# Fitting an antibody around an arginine on a Sulfobacillus protein

An arginine sits between two isoleucines on a strand of the DUF6504 domain-containing protein from Sulfobacillus, placing a positive charge in a greasy stretch of sequence. That strand belonged to the site for this series of antibody Fv variants. Nothing was measured in a lab: structures and outcomes alike came from computer prediction.

Target: MDFYSELEDQSKSLVKVELKDRVPYRFWWHGQFHKIIRIIDYWRDVSEWWRGEPELWFWRVLTENQGVYELVCYPQSNQWWIYRVYD

Starting antibody: VH: QVQLVQSGAEVKKPGASVKVSCKASGYTFTDYDMHWVRQAPGQGLEWMGYIDPKDGGTKYNEKFKGKATMTSDTSASTAYMELSSLRSDDTAVYYCARHNLLIPGFDYWGQGTTVTVSS VL: DIVMTQSPSTLSASVGDRVTITCKASQSIGKQLAWYQQKPGKAPKLLISDATKLQSGVPSRFSGSGSGTEFTLTISSLQPDDFATYFCQQSYSSPLTFGQGTKLEIK

The predicted pose of the binder on its target:
Amino acid sequence: MDFYSELEDQSKSLVKVELKDRVPYRFWWHGQFHKIIRIIDYWRDVSEWWRGEPELWFWRVLTENQGVYELVCYPQSNQWWIYRVYD
Amino acid sequence: QVQLVQSGAEVKKPGASVKVSCKASGYTFTDYDMHWVRQAPGQGLEWMGYIDPKDGGTKYNEKFKGKATMTSDTSASTAYMELSSLRSDDTAVYYCARHNLLIPGFDYWGQGTTVTVSS
Amino acid sequence: DIVMTQSPSTLSASVGDRVTITCKASQSIGKQLAWYQQKPGKAPKLLISDATKLQSGVPSRFSGSGSGTEFTLTISSLQPDDFATYFCQQSYSSPLTFGQGTKLEIK
Repeated sequence: MDFYSELEDQSKSLVKVELKDRVPYRFWWHGQFHKIIRIIDYWRDVSEWWRGEPELWFWRVLTENQGVYELVCYPQSNQWWIYRVYD
Repeated sequence: QVQLVQSGAEVKKPGASVKVSCKASGYTFTDYDMHWVRQAPGQGLEWMGYIDPKDGGTKYNEKFKGKATMTSDTSASTAYMELSSLRSDDTAVYYCARHNLLIPGFDYWGQGTTVTVSS
Repeated sequence: DIVMTQSPSTLSASVGDRVTITCKASQSIGKQLAWYQQKPGKAPKLLISDATKLQSGVPSRFSGSGSGTEFTLTISSLQPDDFATYFCQQSYSSPLTFGQGTKLEIK
């Protein structure tokens, strides 16, 4: 999957993510707050560094209503997207 | 050094109420949810609910809705749990416990507050 | 509610023994399981998170395994300090629930 193309396609799915001590703890998506109760995994990806693509940080999270989501951000900005929804 | 210090033991009569405190130190109080867990004499652990001290939001185990009320005072770094209309089966040790999203689980606990309800 | 069932309820063992405590969830919880140690008159202490991750300061003789519905806590060589009650706890679904506990006693 081309992360650059996916990020451009996902501009409509920008989410407001709230942080506690630099860790996402809830996000606003589709008219609802989603409270995070567990960080399942987190990782960084620089999939197209040869093209000058920015490093992305991914967070796989479990929400209080048992949803699993992957959130993605630039580490130097407060811009976040939904990368994947597992429900 | 993270520390949670709870208020002292309480002896109450049926129908009374009690307010247990949990004072936090060694970390930013608003960065972590505070949970409450009870342990009746000789019994296991039972989750009661939590408060998010950043905005005062709460979630209760349905079993304790109407019985327990969780609040916090961010200026005092203190969480509170009030139990109303006490009955003898509310006799238990009540713990506060900090929840950590990155090191998942209750990583720090208060020492416990014994509440005894007897006539 | 997700029911957490521990076995055995009581375990008698000697110093140096390898012991295994099991915890079964009534539905899949992935790896969203923690283990706690509790000594009489004391608060629980977190030993293991995410089924397998040993907490800082916990001796390496403790280990956890499992995912889905079945989980184990193992103490490879029992020490005198390990006689306590052990609880598992799921963090997948509200309400959060604990196993009923396993009391580890000296034989």

The prefixes H: and L: mark the antibody's heavy and light chains, each numbered sequentially, and residues without a prefix are the target's.

In the starting model, that arginine, Arg38, formed a salt bridge with L:Asp50 and a hydrogen bond with L:Gln32. H:Leu101 and H:Leu102, in the third heavy-chain binding loop (CDR-H3), covered a hydrophobic patch around Val23, while heavy-chain aspartates paired with Lys20, Lys35 and Arg26. Each round was compared with the baseline, the best design up to that point.

## Round 1: H:D31V + L:K31E

The predicted outcome of H:D31V + L:K31E for engagement of the target was a loss. H:Asp31 had sat near the like-charged Asp21, and L:Lys31 had made no lasting contact. Removing a repulsion should ordinarily help, but the variant could not be placed reliably, and the old contacts did not explain the decline. The baseline stayed.

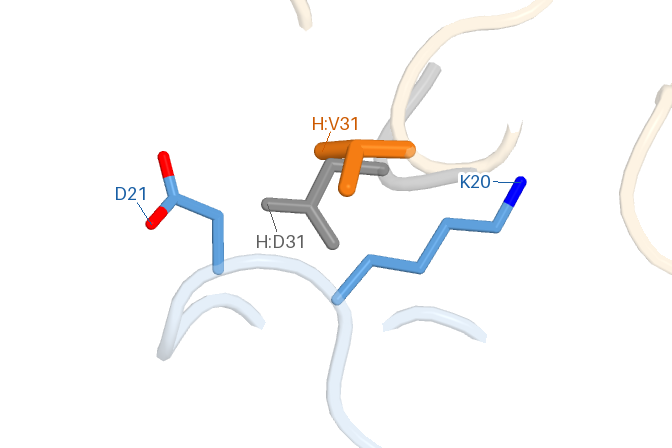
H:D31V is shown beside Lys20 and Asp21, with the old side chain gray, the new one orange and target residues blue. In every panel, a dashed line is a polar contact in that particular model; some don't hold up in repeat predictions, and the text doesn't count them.

## Round 2: H:H99F + H:L101F

Here H:H99F + H:L101F sharply lowered predicted binding, and the pair was dropped. H:His99 had only grazed Ile37, whereas H:Leu101 had nestled against Val23, Tyr25, Ile36 and Ile37, its backbone hydrogen-bonded to that of Ile39. No trustworthy arrangement emerged for the variant. Rigid phenyl rings may have been hard to accommodate, though the blame could not be divided between them.

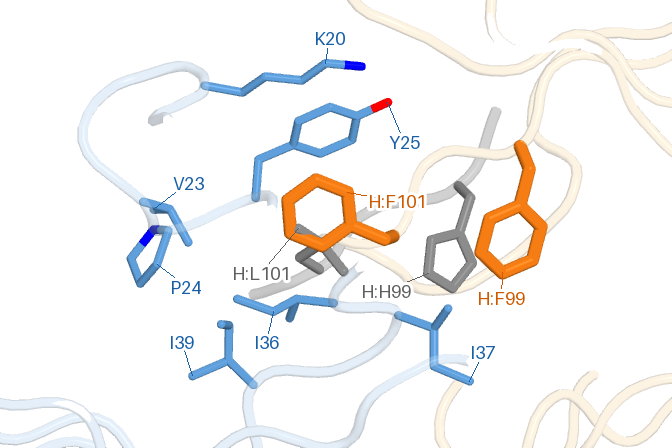
H:H99F + H:L101F are shown with target residues including Val23, Tyr25, Ile37 and Ile39.

## Round 3: L:D50L + L:Y92L

According to the structural model, L:D50L + L:Y92L decreased binding to the target. Leucine could not reproduce the salt bridge from L:Asp50 to Arg38, and it lacked the broad ring of L:Tyr92, which had rested against Leu62 and Gln66. Either change might have mattered, and the new geometry was uncertain. Neither was kept.

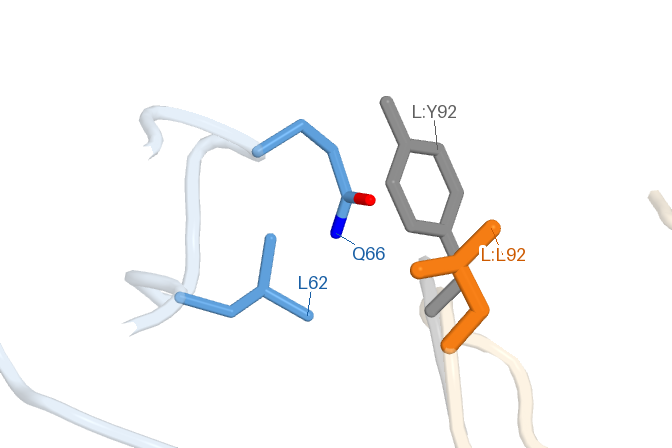
L:Y92L is shown with Leu62 and Gln66.

## Round 4: H:H99D

The H:H99D variant looked, in the prediction, like a worse binder than the baseline and was set aside. The histidine's slight contact with Ile37 offered little explanation, and the aspartate's contacts could not be established. One possibility is that, in this version of the antibody, the carboxylate gave up water without gaining a good partner.

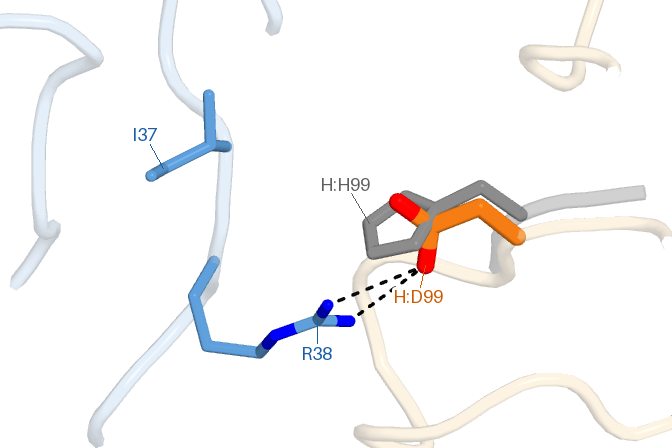
H:H99D is shown with Ile37 and Arg38.

## Round 5: H:L101W

In mutant H:L101W, predicted target binding was greatly diminished, so leucine stayed. This time the residue covering Val23, Tyr25, Ile36 and Ile37 had changed alone, and the model found no convincing way to seat the antibody. Tryptophan is hydrophobic too, but its double ring was probably too large to fit while preserving the backbone hydrogen bond to Ile39.

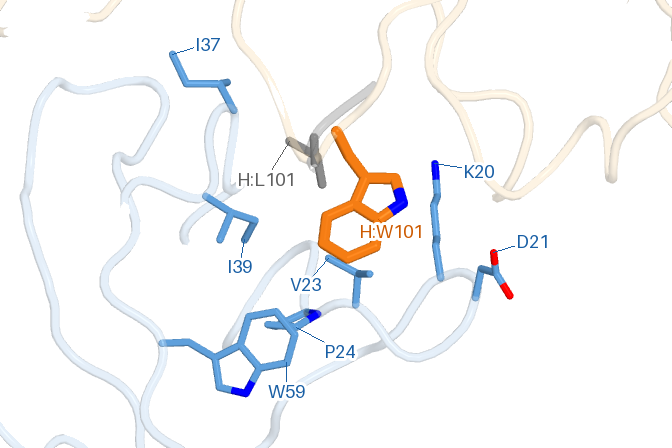
H:L101W is overlaid on the baseline's pose, among target residues including Val23, Ile37, Ile39 and Trp59.

## Round 6: H:Y32D

For engagement of the target, the computed result of H:Y32D was a loss. H:Tyr32 had merely brushed Lys20 and Asp21, and the variant's placement was unclear. An aspartate might have been repelled by Asp21, or the tyrosine ring might have been supporting its own loop. The tyrosine was retained.

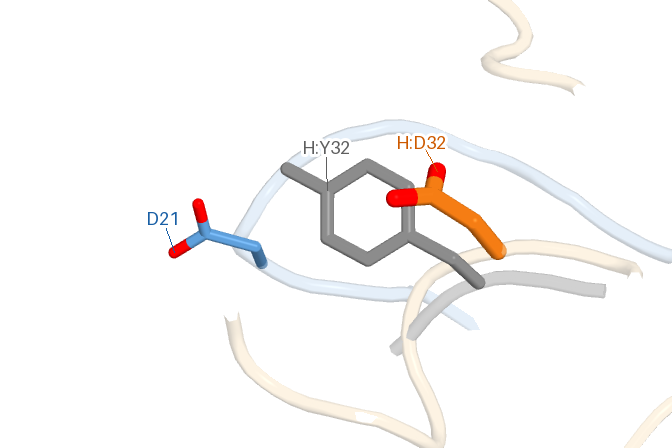
H:Y32D is shown near Asp21.

## Round 7: H:D31V

Here H:D31V alone kept predicted binding about steady. Valine lay against Asp21 without the aspartate's charge repulsion, while elsewhere L:Gln32 stopped packing against Arg38. Relieving an awkward-looking charge pair thus brought no net benefit, and the baseline was unchanged.

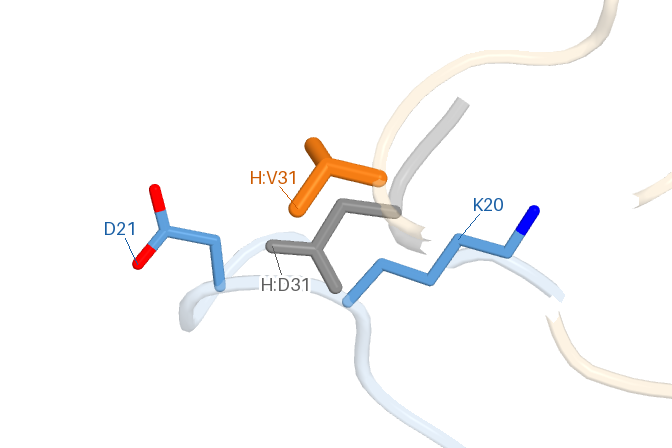
H:D31V is shown with Lys20 and Asp21.

## Round 8: H:D52E

The structural model indicated that H:D52E decreased binding to the target. H:Asp52 had formed salt bridges with both Lys20 and Lys35. Glutamate carries the same charge on a chain one carbon longer, so the loss suggested that reach mattered, although there was no dependable structure to confirm it. The aspartate stayed.

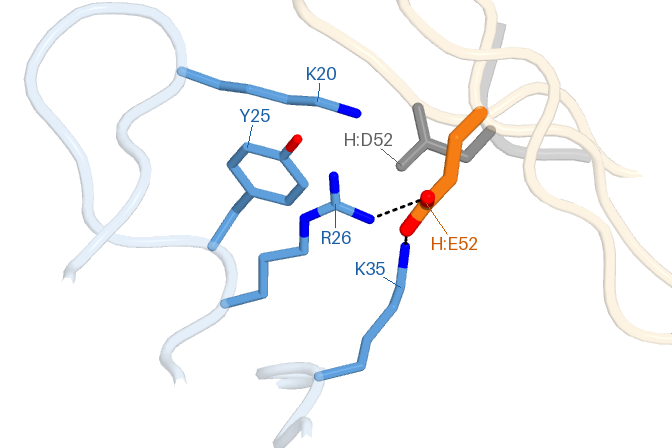
H:D52E is shown with Lys20, Tyr25, Arg26 and Lys35.

## Round 9: H:P104G

The H:P104G variant looked like a better binder than the baseline when modelled. Proline had pressed against Arg38, while glycine hardly reached it, and the backbone of H:Leu101 gained a hydrogen bond to the arginine. Removing the ring probably gave the arginine room, or gave the loop freedom to adjust. This variant became the baseline.

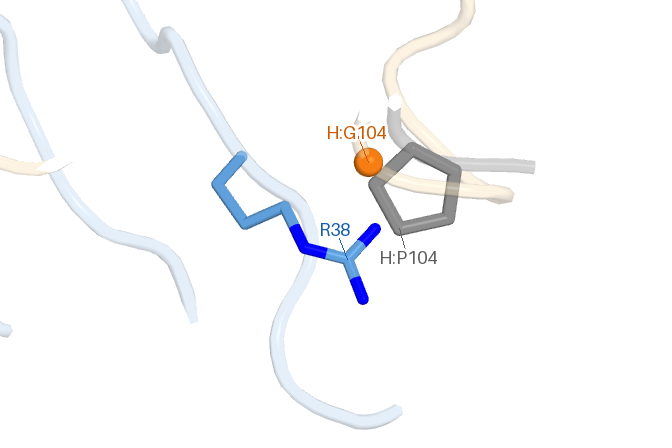
H:P104G is shown beside Arg38.

## Round 10: L:K31E

In mutant L:K31E, computed target binding was essentially preserved. Neither lysine nor glutamate held a consistent contact with the target, and the substitution was not adopted. Both halves of round 1 had now been neutral separately, albeit on different baselines, leaving their joint loss unexplained.

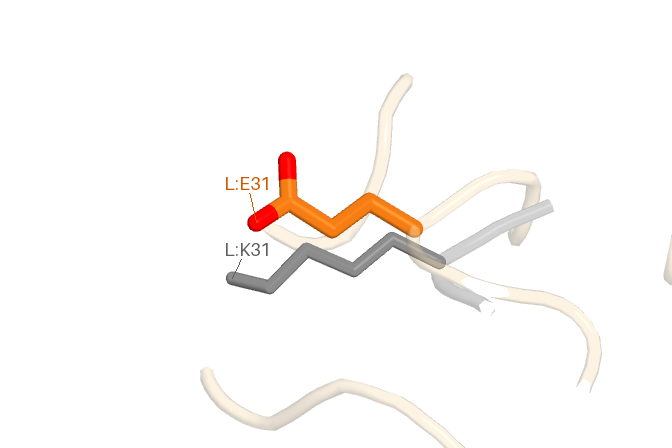
L:K31E is shown with no target residue close enough to draw.

## Round 11: L:L96F

The predicted outcome of L:L96F for target engagement was an improvement. L:Leu96, in CDR-L3, had made no stable contact, but phenylalanine reached Ile37 and packed against it. The larger side chain apparently filled a gap beside a hydrophobic surface. It joined H:P104G in the baseline.

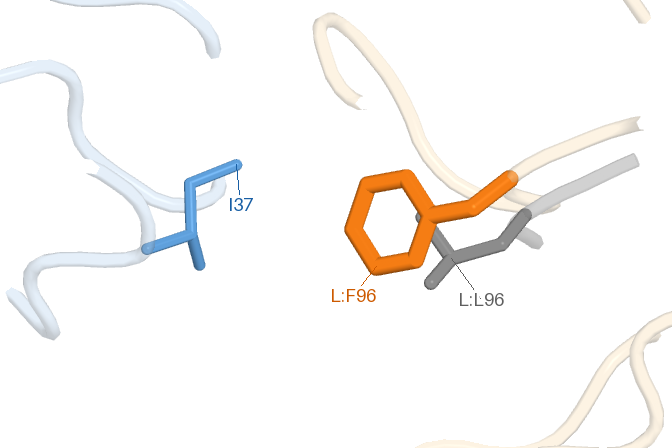
L:L96F is shown with Ile37.

## Round 12: H:G104Q

Here H:G104Q lowered modelled binding by a wide margin. Glycine had only skimmed Arg38, and the glutamine variant yielded no credible complex. With both proline and glutamine ranking below glycine, this position seemed to need either empty space or glycine's unusual backbone flexibility. Glycine remained.

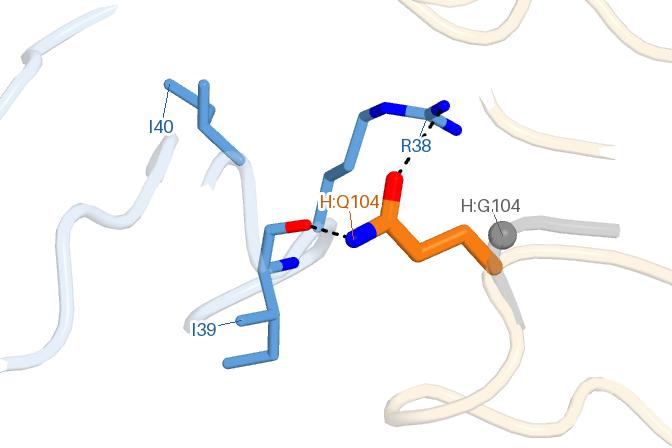
H:G104Q is shown with Arg38, Ile39 and Ile40.

## Round 13: H:H99D + L:S91G

According to the structural model, H:H99D + L:S91G increased binding to the target, and both entered the baseline. Where histidine had scarcely met Ile37, H:Asp99 formed a salt bridge with Arg38. L:Gly91 kept the serine's faint contacts with Ile37 and Leu62 and added one with Arg38.

The neighbours shifted too. L:Gln32 packed against Arg38, and L:Tyr92 gained a backbone hydrogen bond to Gln66. Meanwhile H:Lys59 lost its contact with Glu64, and H:Leu101 gave up both its packing against Ile36 and its hydrogen bond to Arg38.

The same aspartate had been unfavorable in round 4. Glycines at H:104 and L:91 may have opened a path to the arginine, but L:Phe96 was also new since then, and neither substitution was tried alone on this baseline.

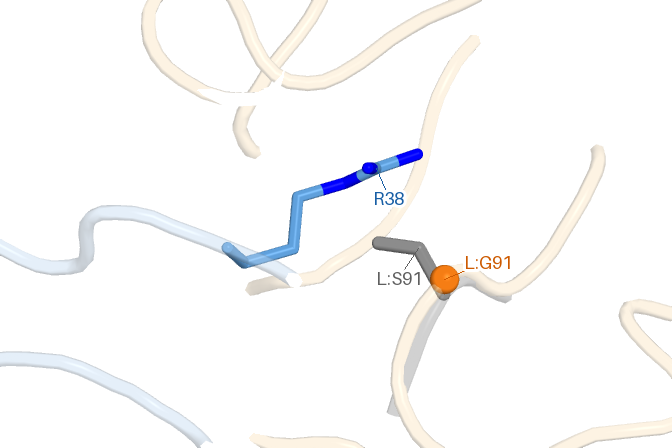
L:S91G is shown beside Arg38.

## Round 14: L:Y92W

The L:Y92W variant looked like neither a better nor a worse binder than the baseline in the prediction. Tryptophan still lay against Leu62 and Gln66, although the backbone hydrogen bond to Gln66 disappeared. This surface seemed to accept either aromatic side chain, and tyrosine was kept.

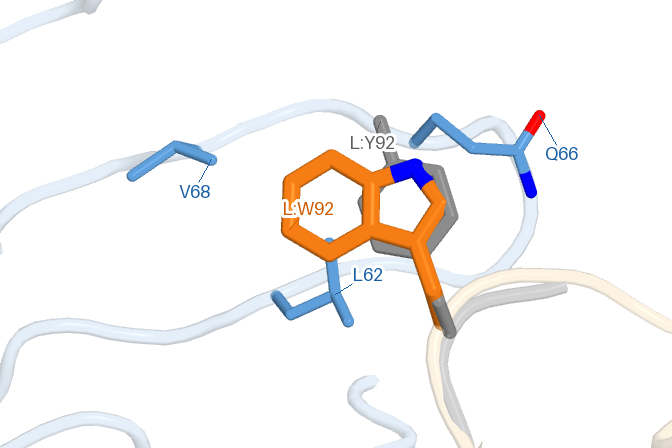
L:Y92W is shown with Leu62, Gln66 and Val68.

## Round 15: H:L101I + H:G105S

In mutant H:L101I + H:G105S, expected target binding was roughly preserved. Isoleucine retained the leucine's contacts with Val23, Tyr25 and Ile39, including the backbone hydrogen bond, and added Ile37. Serine, like the glycine before it, stayed at the fringe of Arg38.

Elsewhere, L:Gly91 gained a backbone hydrogen bond to Arg38, while H:Lys54 lost its hydrogen bond to the Leu19 backbone and its contact with Tyr25. The gains and losses may have cancelled, and the baseline stood.

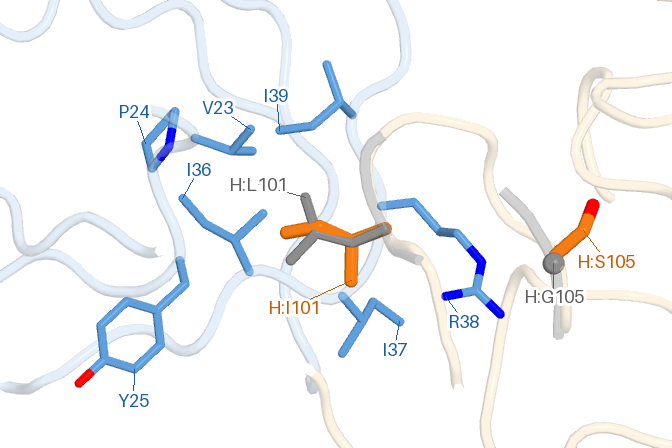
H:L101I + H:G105S are shown with target residues including Val23, Tyr25, Ile37, Arg38 and Ile39.

## The best design and what the target wanted

The best design came from round 13 and carried H:H99D + H:P104G + L:S91G + L:L96F. Its predicted binding was far better than that of the starting antibody, and its interface was modelled with confidence.

Final antibody: VH: QVQLVQSGAEVKKPGASVKVSCKASGYTFTDYDMHWVRQAPGQGLEWMGYIDPKDGGTKYNEKFKGKATMTSDTSASTAYMELSSLRSDDTAVYYCARDNLLIGGFDYWGQGTTVTVSS VL: DIVMTQSPSTLSASVGDRVTITCKASQSIGKQLAWYQQKPGKAPKLLISDATKLQSGVPSRFSGSGSGTEFTLTISSLQPDDFATYFCQQGYSSPFTFGQGTKLEIK

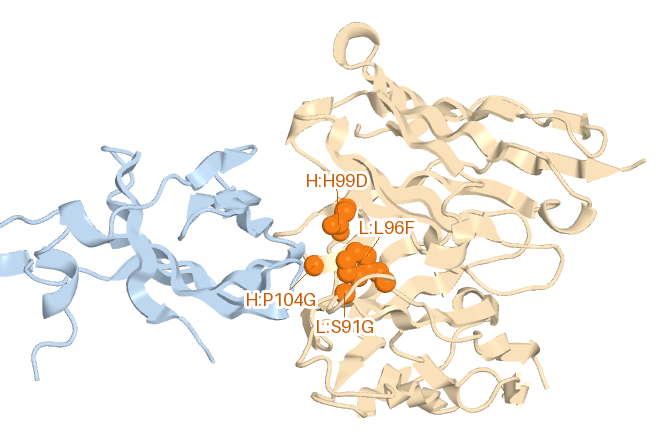
The whole final complex is shown with the target pale blue, the antibody pale orange and the side chains that differ from the start as orange spheres.

Around Arg38, the predictions favored negative charge together with room: aspartate at H:99, accompanied by glycines at H:104 and L:91. On the hydrophobic surface, they favored phenylalanine at L:96 against Ile37 and a medium-sized aliphatic residue at H:101, with its backbone bonded to Ile39. H:Leu102, which was never varied, extended that packing to Tyr42.

The preferred design also kept short acidic side chains at H:33 and H:52 for Lys20 and Lys35, another at H:55 for Arg26, and an aromatic ring at L:92 against Leu62 and Gln66. Of those three acids, only H:Asp52 was tested.

The predictions argued against bulky rings at H:101, proline or glutamine at H:104, a longer acid at H:52, aspartate at H:32, and replacing L:Asp50 and L:Tyr92 together with leucine. They also disfavored aspartate at H:99 as a lone change to the starting antibody, suggesting that a charge helped there only when its surroundings let it reach Arg38.